Engineer: The target is Cystatin domain-containing protein: MGNGAPVLRTPTSKDALYAAIYKYNAGSSQTNLFKLLGASCIAIKQIPQGKEYEIGFALKQTVCTKGMEDVMQDCEYMDDGTILICNAIITISFNVPVPTKTTVSCSPQD

The starting minibinder is: SELFDVMVREVLEQYFQPLNPSFVYLGIDLSAGSKEAWIIEVVYVENGREVRRRFTAGEIREELKRNDPELYRDFVDVLREMHAMKNQ

This is the structural model for those sequences.
Amino acid sequence: MGNGAPVLRTPTSKDALYAAIYKYNAGSSQTNLFKLLGASCIAIKQIPQGKEYEIGFALKQTVCTKGMEDVMQDCEYMDDGTILICNAIITISFNVPVPTKTTVSCSPQD
Amino acid sequence: SELFDVMVREVLEQYFQPLNPSFVYLGIDLSAGSKEAWIIEVVYVENGREVRRRFTAGEIREELKRNDPELYRDFVDVLREMHAMKNQ
């Protein structure tokens, strides 16, 4: 415990979304990183261990390559870049500061 | 987007509900051209009466910056994403 015993922050829907995006990029064979283009829906379900998020979102290919994840928010979209339509299911468990399970499925738009 | 509205709700309720458990986020009005001027509407009970308030996003940002740097960063990130989507 630190000075003033800081309260561990509960992961949020933002943390859930970015966990899904990170997982897609890490598992992808594509050389360029995909960045959030838009988010369409969210469903939150209480479960005994915490919360389950289902998030629909879109990603678009950027000019940045793998290895640049820490600056991904500054990456420009690639002209005529691939757009992906994605659905993710993310579990955030009580007293765990990061998502404990992330499943992401994306497919090209068009 | 529903998701970004949920994210704003989460930041505000995480910050304000410990101070006043009756605090409820009602919504954010994005009509202003500057994200700092966007209007956040909330409601809470004060002295036994329901009080509805409007704050600018800039006011909320400064409150968070002073008192909760982690929620401040989340709030700034969410506003940045909403601004980017509005200008697409």
């Amino acid at each position: 415990m630190g000075n003033g015993a800081p309260v561990l922050r509960t992961p949020t829907s933002k943390d859930a979304l970015y966990a899904a995006i990170y997982k897609y990029n890490a598992g992808s064979s594509q050389t360029n990183l995909f960045k959030l283009l838009g988010a369409s829906c969210i469903a939150i379900k209480q479960i005994p261990q915490g919360k389950e998020y289902e998030i629909g979102f879109a990603l678009k290919q950027t000019v940045c390559t793998k290895g640049m994840e820490d600056v991904m928010q500054d990456c420009e979209y690639m002209d005529d870049g691939t757009i992906l339509i994605c659905n993710a299911i993310i579990t955030i468990s009580f007293n765990v500061p990061v998502p404990t399970k992330t499943t992401v499925s994306c497919s090209p738009q068009d | 987007s529903e998701l970004f509205d949920v994210m704003v709700r989460e930041v505000l309720e995480q910050y304000f509900q410990p101070l006043n458990p009756s605090f409820v986020y009602l919504g954010i009005d994005l009509s202003a051209g500057s994200k700092e001027a966007w209007i956040i509407e909330v409601v809470y009970v004060e002295n036994g009466r329901e009080v509805r308030r409007r704050f600018t996003a800039g006011e909320i940002r400064e409150e968070l910056k002073r008192n909760d740097p982690e929620l401040y960063r989340d709030f700034v990130d969410v506003l940045r994403e909403m601004h980017a989507m509005k200008n697409q």

Analyst: All structures and binding outcomes here are computed predictions that only experiments could confirm.

Engineer: The first trial is L3W. What does that leucine touch, and how does tryptophan fare?

Analyst: L3, in the binder's first helix, rests against the target's L17, A39, I42 and I55. The mutant is predicted to bind worse. It has no reliable placement on the target, so I can only infer that tryptophan is too bulky for this hydrophobic patch.

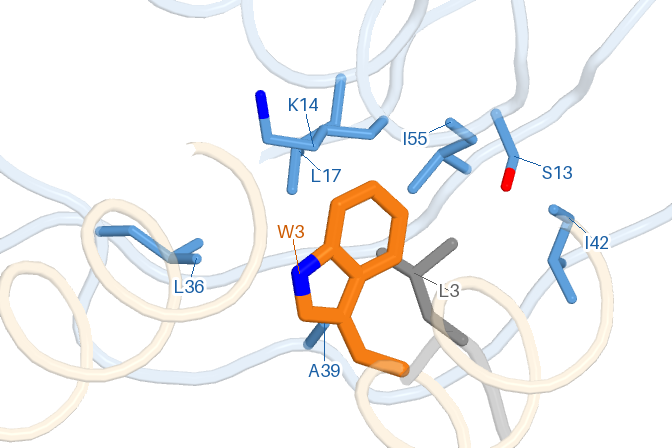
L3W overlaid on the earlier pose near target L17, A39, I42 and I55, with the old side chain gray, the new one orange and target residues blue. Each close-up shows one of several predicted models, with close polar atoms joined by dashes; the text goes by what most predictions agree on, which may be fewer bonds.

Engineer: What about L3P, at the same patch?

Analyst: Predicted binding is reduced, and the binder's position is again uncertain. Proline has less reach than leucine, restricts the backbone and lacks an amide hydrogen to donate, any of which could matter here.

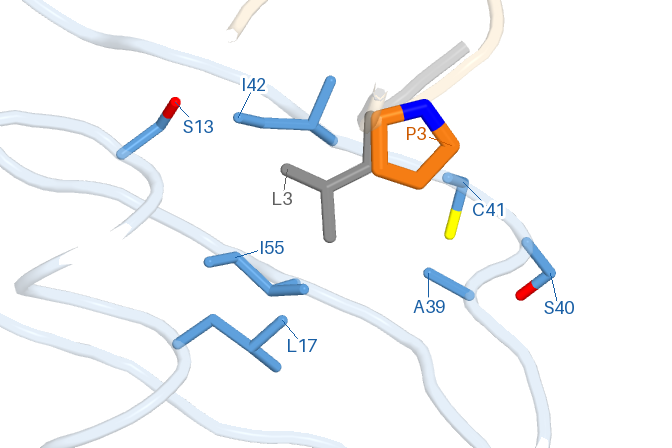
L3P overlaid on the earlier pose near target L17, A39, C41 and I55.

Engineer: And L3F, which offers those residues a smaller ring than tryptophan?

Analyst: That is also expected to hurt, with no dependable arrangement to inspect. Taken together, the replacements suggest that leucine's branched shape matters as well as its hydrophobicity. L3 stays.

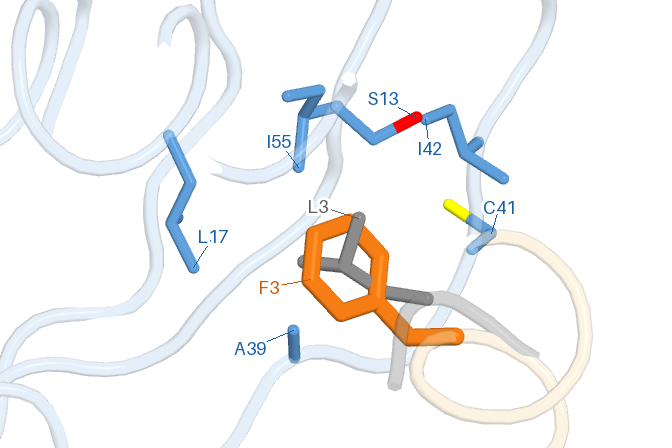
L3F with target L17, A39, I42 and I55.

Engineer: How does M7Y combined with E81H do?

Analyst: M7, in the first helix, lies against target S13, K14 and L17, while E81, in the third, hydrogen-bonds to target Y18. The pair is predicted to bind worse, and its contacts are unresolved. A rigid tyrosine may fit poorly where methionine can bend, but the mutations' effects cannot be separated.

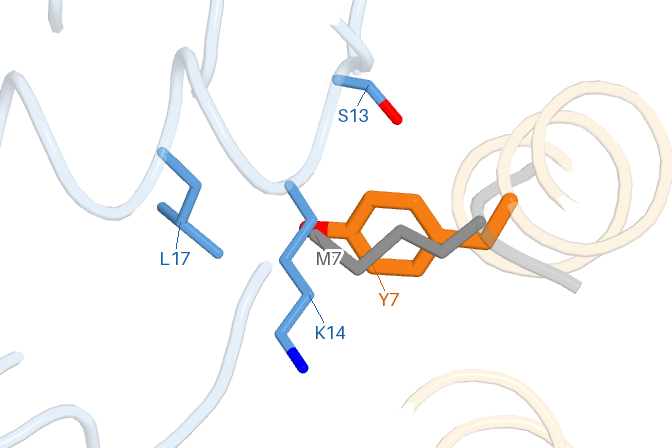
M7Y with target S13, K14 and L17.

Engineer: What happens with E2R and E70I together?

Analyst: E2, in the binder's opening loop, leans on target I42, and E70, in the third helix, grazes target R9. Predicted binding is essentially unchanged. R2 hydrogen-bonds to the target's C41 backbone and I70 settles against R9, but binder L3 loses target L17 and binder V6 loses target I42. The gains and losses may cancel, and the start remains the running best.

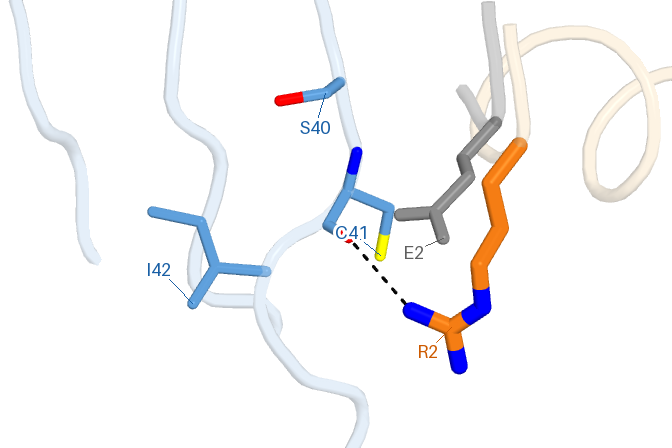
E2R with target S40, C41 and I42.

Engineer: And S1A with F4R?

Analyst: The binder's first residue, S1, hydrogen-bonds to the backbone of target A39, and F4, in the first helix, touches target L36. This combination is expected to hurt. No clear binding geometry emerges. Losing serine's hydroxyl could be responsible, as could putting a charge beside a leucine.

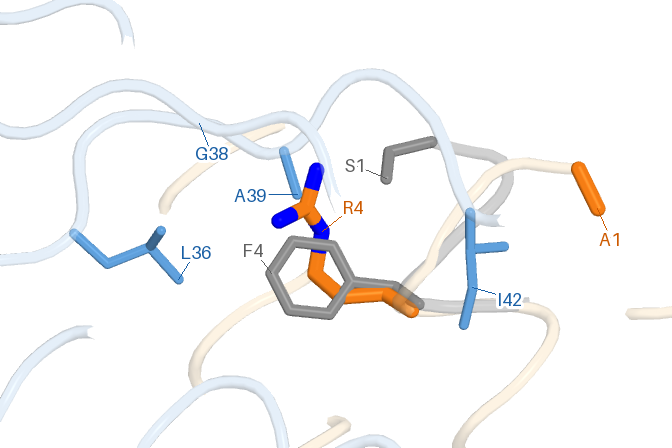
S1A and F4R overlaid on the earlier pose near target L36, G38, A39 and I42.

Engineer: What does Q88L do at the binder's other end?

Analyst: Q88 hydrogen-bonds to the backbone of target L37. With leucine, predicted binding is about the same. L88 only brushes L37. Elsewhere, binder L3 trades target I42 for S40 and C41, binder D74 gains packing against target K14, and binder F4 and V6 lose target L36 and I42, respectively. The glutamine's bond seems dispensable here, but the mutation is not kept.

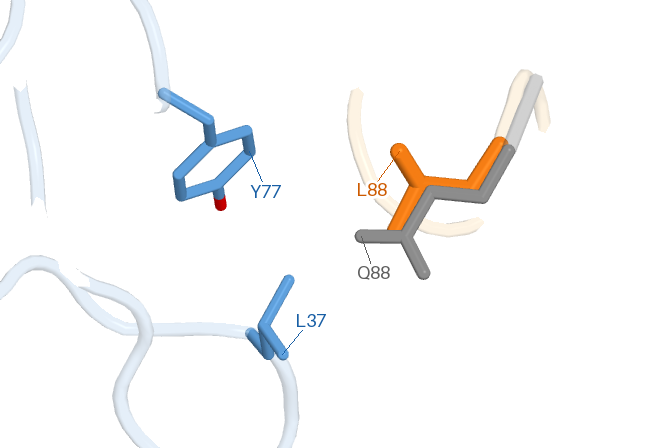
Q88L with target L37 and Y77.

Engineer: What about M7K on its own?

Analyst: It replaces the methionine lying against target S13, K14 and L17, and the variant is predicted to bind worse. It cannot be placed with confidence. Plausibly, lysine's positive charge suits neither the neighboring K14 nor the nonpolar L17.

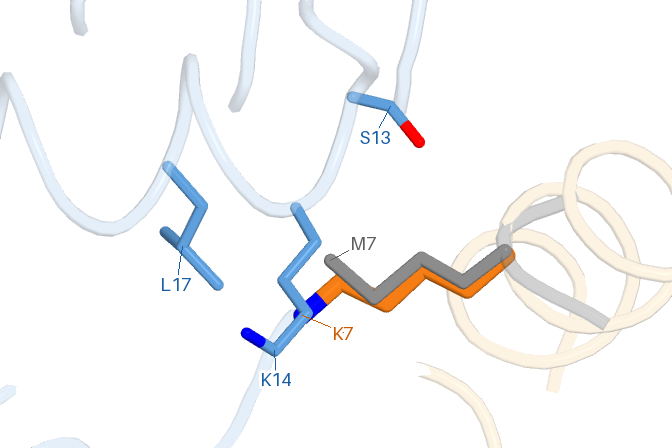
M7K overlaid on the earlier pose near target S13, K14 and L17.

Engineer: How does E10F fare, one helical turn along?

Analyst: E10 sits against target S13 and hydrogen-bonds to both its side chain and its backbone. Phenylalanine reduces predicted binding. Its contacts are uncertain, but its ring cannot accept those hydrogen bonds as a carboxylate does, which is the likely cost.

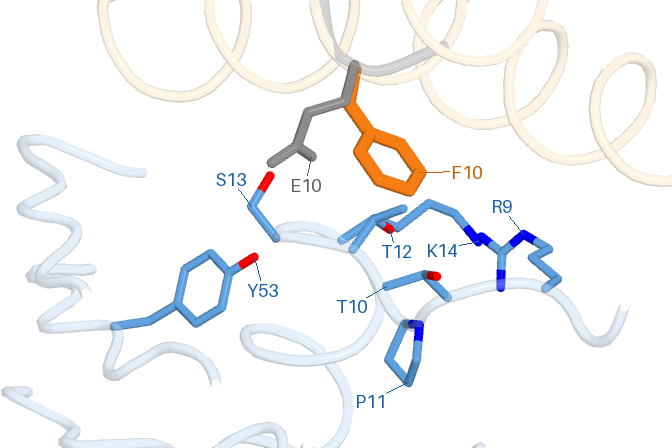
E10F overlaid on the earlier pose near target T12, S13, K14 and Y53.

Engineer: And D77P, in the third helix?

Analyst: D77 lies against target K14 and forms a salt bridge with it. Proline is expected to hurt, and it leaves no trustworthy picture of the complex. It removes the negative charge and may also distort the helix.

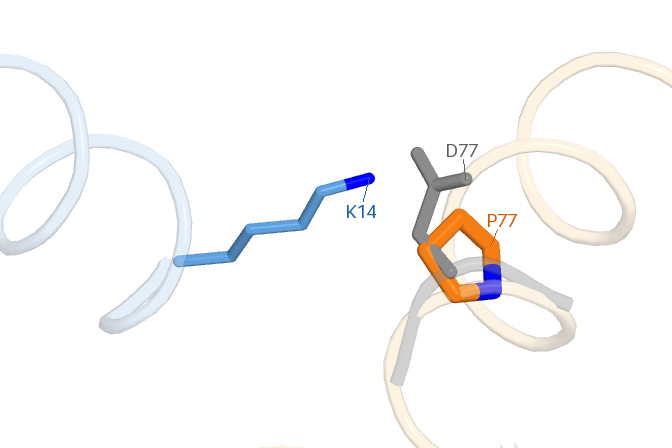
D77P with target K14.

Engineer: What about its neighbor, with V78I?

Analyst: V78 only just reaches target K14. The isoleucine variant is predicted to bind better and becomes the running best. I78 now packs against K14, as does binder D74. Lysine has a hydrocarbon stem beneath its charged tip, and isoleucine's extra carbon probably helps cover it.

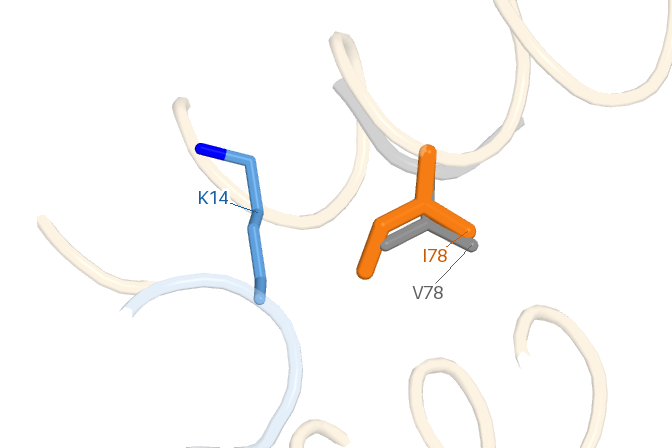
V78I with target K14.

Engineer: With I78 carried forward, what does E2D do?

Analyst: It shortens the loop glutamate that leans on target I42 while preserving its charge. Predicted binding is greatly improved, making this the running best. D2 itself hardly touches the target, just skimming A39, but its neighbors gain backbone-to-backbone hydrogen bonds: binder S1 with target C41, and binder L3 with target A39. Binder F4 also reaches target L17, though binder E10 loses packing against target T12. The shorter side chain may let the binder's backbone settle along the target strand.

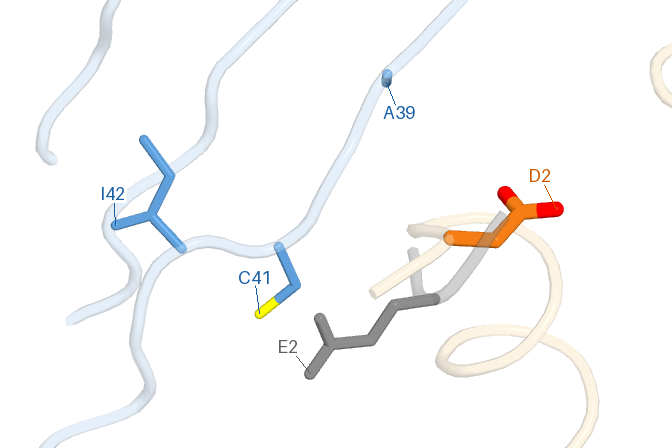
E2D with target A39, C41 and I42.

Engineer: On top of D2 and I78, how do S1V and A84R fare?

Analyst: S1 has that backbone bond to target C41, while A84, in the third helix, has no steady target contact. Together the mutations are expected to help, and both join the running best. V1 keeps the backbone bond. R84 lies against target K35, despite their like charges, and hydrogen-bonds to target Y77 and the L36 backbone. Binder M85 also gains contact with target L37. Arginine's reach is a plausible explanation, but this trial isolates neither mutation.

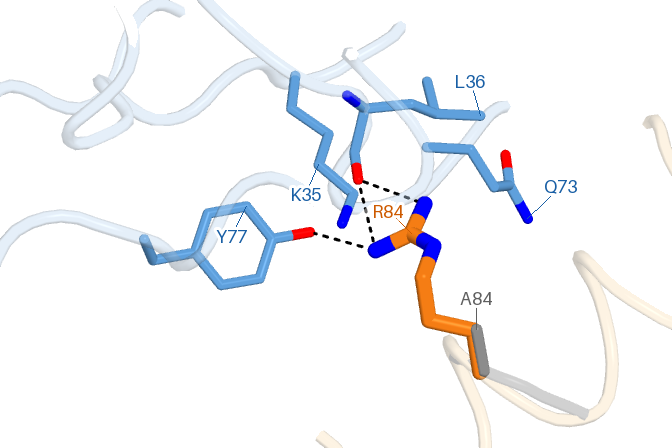
A84R with target K35, L36, Q73 and Y77.

Engineer: What happens with E70Q plus M85A?

Analyst: In the running best, E70 forms a salt bridge with target R9, and M85, late in the third helix, rests on target L37. The variant is predicted to bind far worse. Q70 scarcely reaches R9, and A85 has no steady contact. Binder R84 picks up L37 and moves away from target K35's charge, while binder F4 loses target L17 and binder E81 loses a hydrogen bond to target Q73. Either mutation could be responsible.

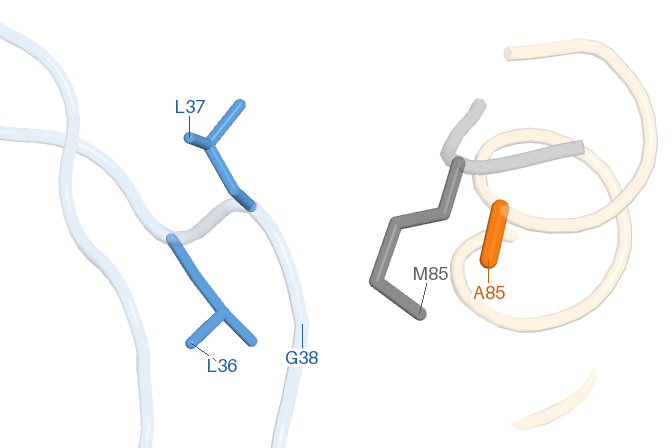
M85A with target L36, L37 and G38.

Engineer: And M85E alone, changing that same partner of target L37?

Analyst: Predicted binding is sharply reduced. E85 makes only glancing contact with target L37, G38 and A39, and binder I78 loses its packing against target K14. This stretch of strand seems to favor a long nonpolar side chain, which neither glutamate nor alanine supplies.

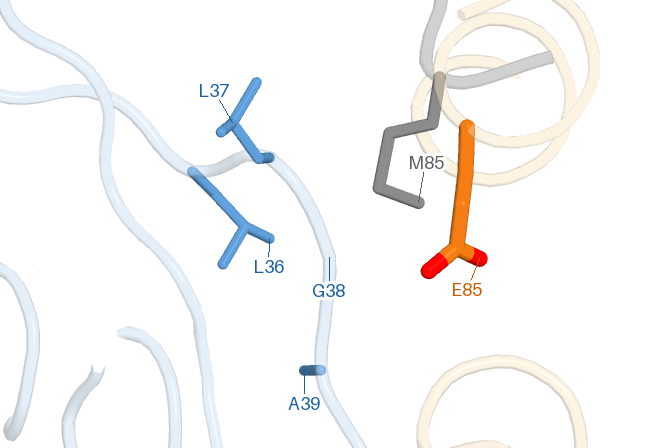
M85E with target L36, L37, G38 and A39.

Engineer: What about E70K, reversing the charge paired with target R9?

Analyst: Predicted binding is roughly unchanged, so the running best keeps E70. K70 puts a positive charge near R9, and binder D74 loses its own salt bridge to that arginine. The contacts don't explain this tolerance. It does suggest that M85A was the costlier half of the earlier pair.

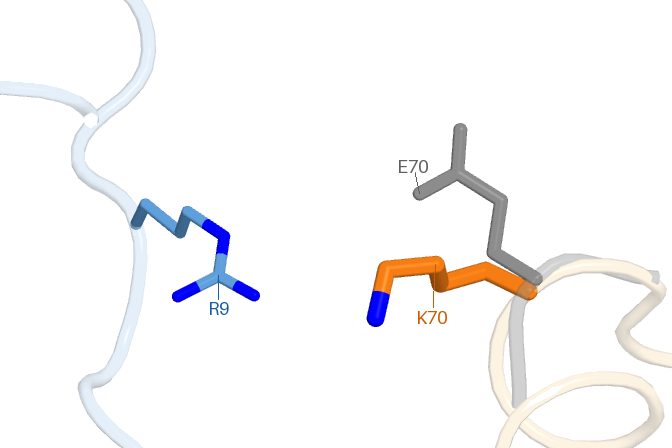
E70K with target R9.

Engineer: How does F4Y do?

Analyst: F4 now nestles against target L17 and L36. Adding a hydroxyl is expected to hurt badly. Y4 only brushes target L36 and A39. Binder L3 loses its backbone bond to A39 and binder E81 its bond to target Q73, although binder V6 gains target I44. The hydroxyl may be too polar or too bulky for the space by the leucines, shifting the binder.

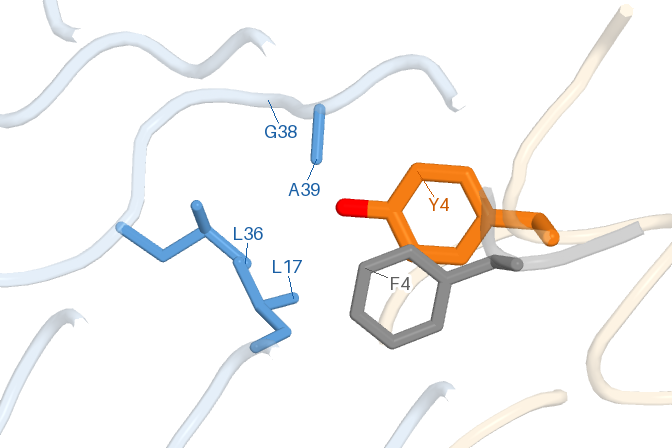
F4Y with target L17, L36, G38 and A39.

Engineer: And M7E?

Analyst: M7 still spans target S13, K14 and L17. With glutamate, the design is predicted to bind much worse. E7 touches only K14, without a salt bridge. Binder F4 loses both target leucines, and binder E81 again loses target Q73. Since either charge fares poorly at this position, the site probably needs nonpolar packing despite the nearby lysine.

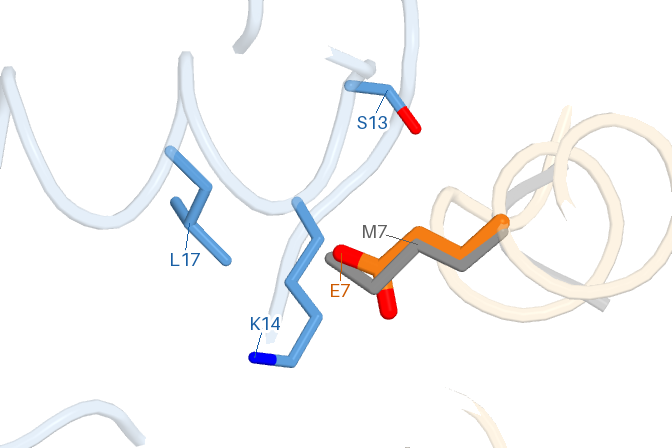
M7E with target S13, K14 and L17.

Engineer: What does R84D do?

Analyst: R84 lies along the like-charged target K35 and bonds to target Y77 and the L36 backbone. Aspartate reduces predicted binding. D84 gives up those contacts for a hydrogen bond to target Q73, while binder Q88 gains packing against Y77. Arginine's length and hydrogen bonds apparently outweigh any repulsion from K35.

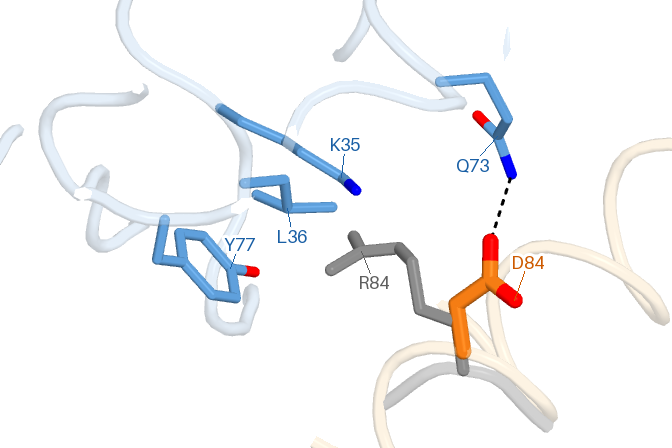
R84D with target K35, L36, Q73 and Y77.

Engineer: Which design is best overall?

Analyst: The one carrying S1V, E2D, V78I and A84R, which is predicted to bind far better than the start: VDLFDVMVREVLEQYFQPLNPSFVYLGIDLSAGSKEAWIIEVVYVENGREVRRRFTAGEIREELKRNDPELYRDFVDILREMHRMKNQ

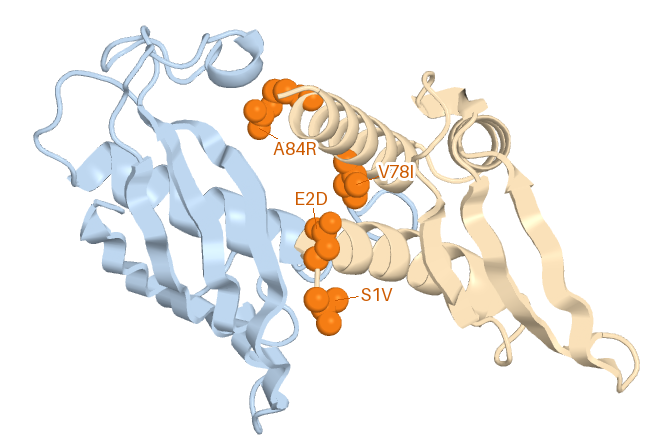
The whole final complex, with the target pale blue, the binder pale orange and the side chains changed by S1V, E2D, V78I and A84R as orange spheres.

Engineer: What does this target want from a binder?

Analyst: The predictions favor a closely fitted nonpolar face on the first helix, with binder L3, F4 and M7 gathered around target L17. Beside it, they favor glutamate at binder position 10, hydrogen-bonding to target S13 and Y53. A short aspartate is preferred over glutamate at position 2, apparently letting binder positions 1 and 3 pair with the target backbone at C41 and A39.

On the third helix, they favor surrounding target K14 with the acidic D74 and D77 and the nonpolar I78. Farther along, they favor a long hydrogen-bond donor, arginine, at binder position 84, and methionine at 85 against target L37. Binder positions 70 and 88 look more forgiving.

They argue against aromatic rings or proline at binder position 3, tyrosine at 4, either charge at 7, phenylalanine at 10, proline at 77, and acidic side chains at 84 or 85.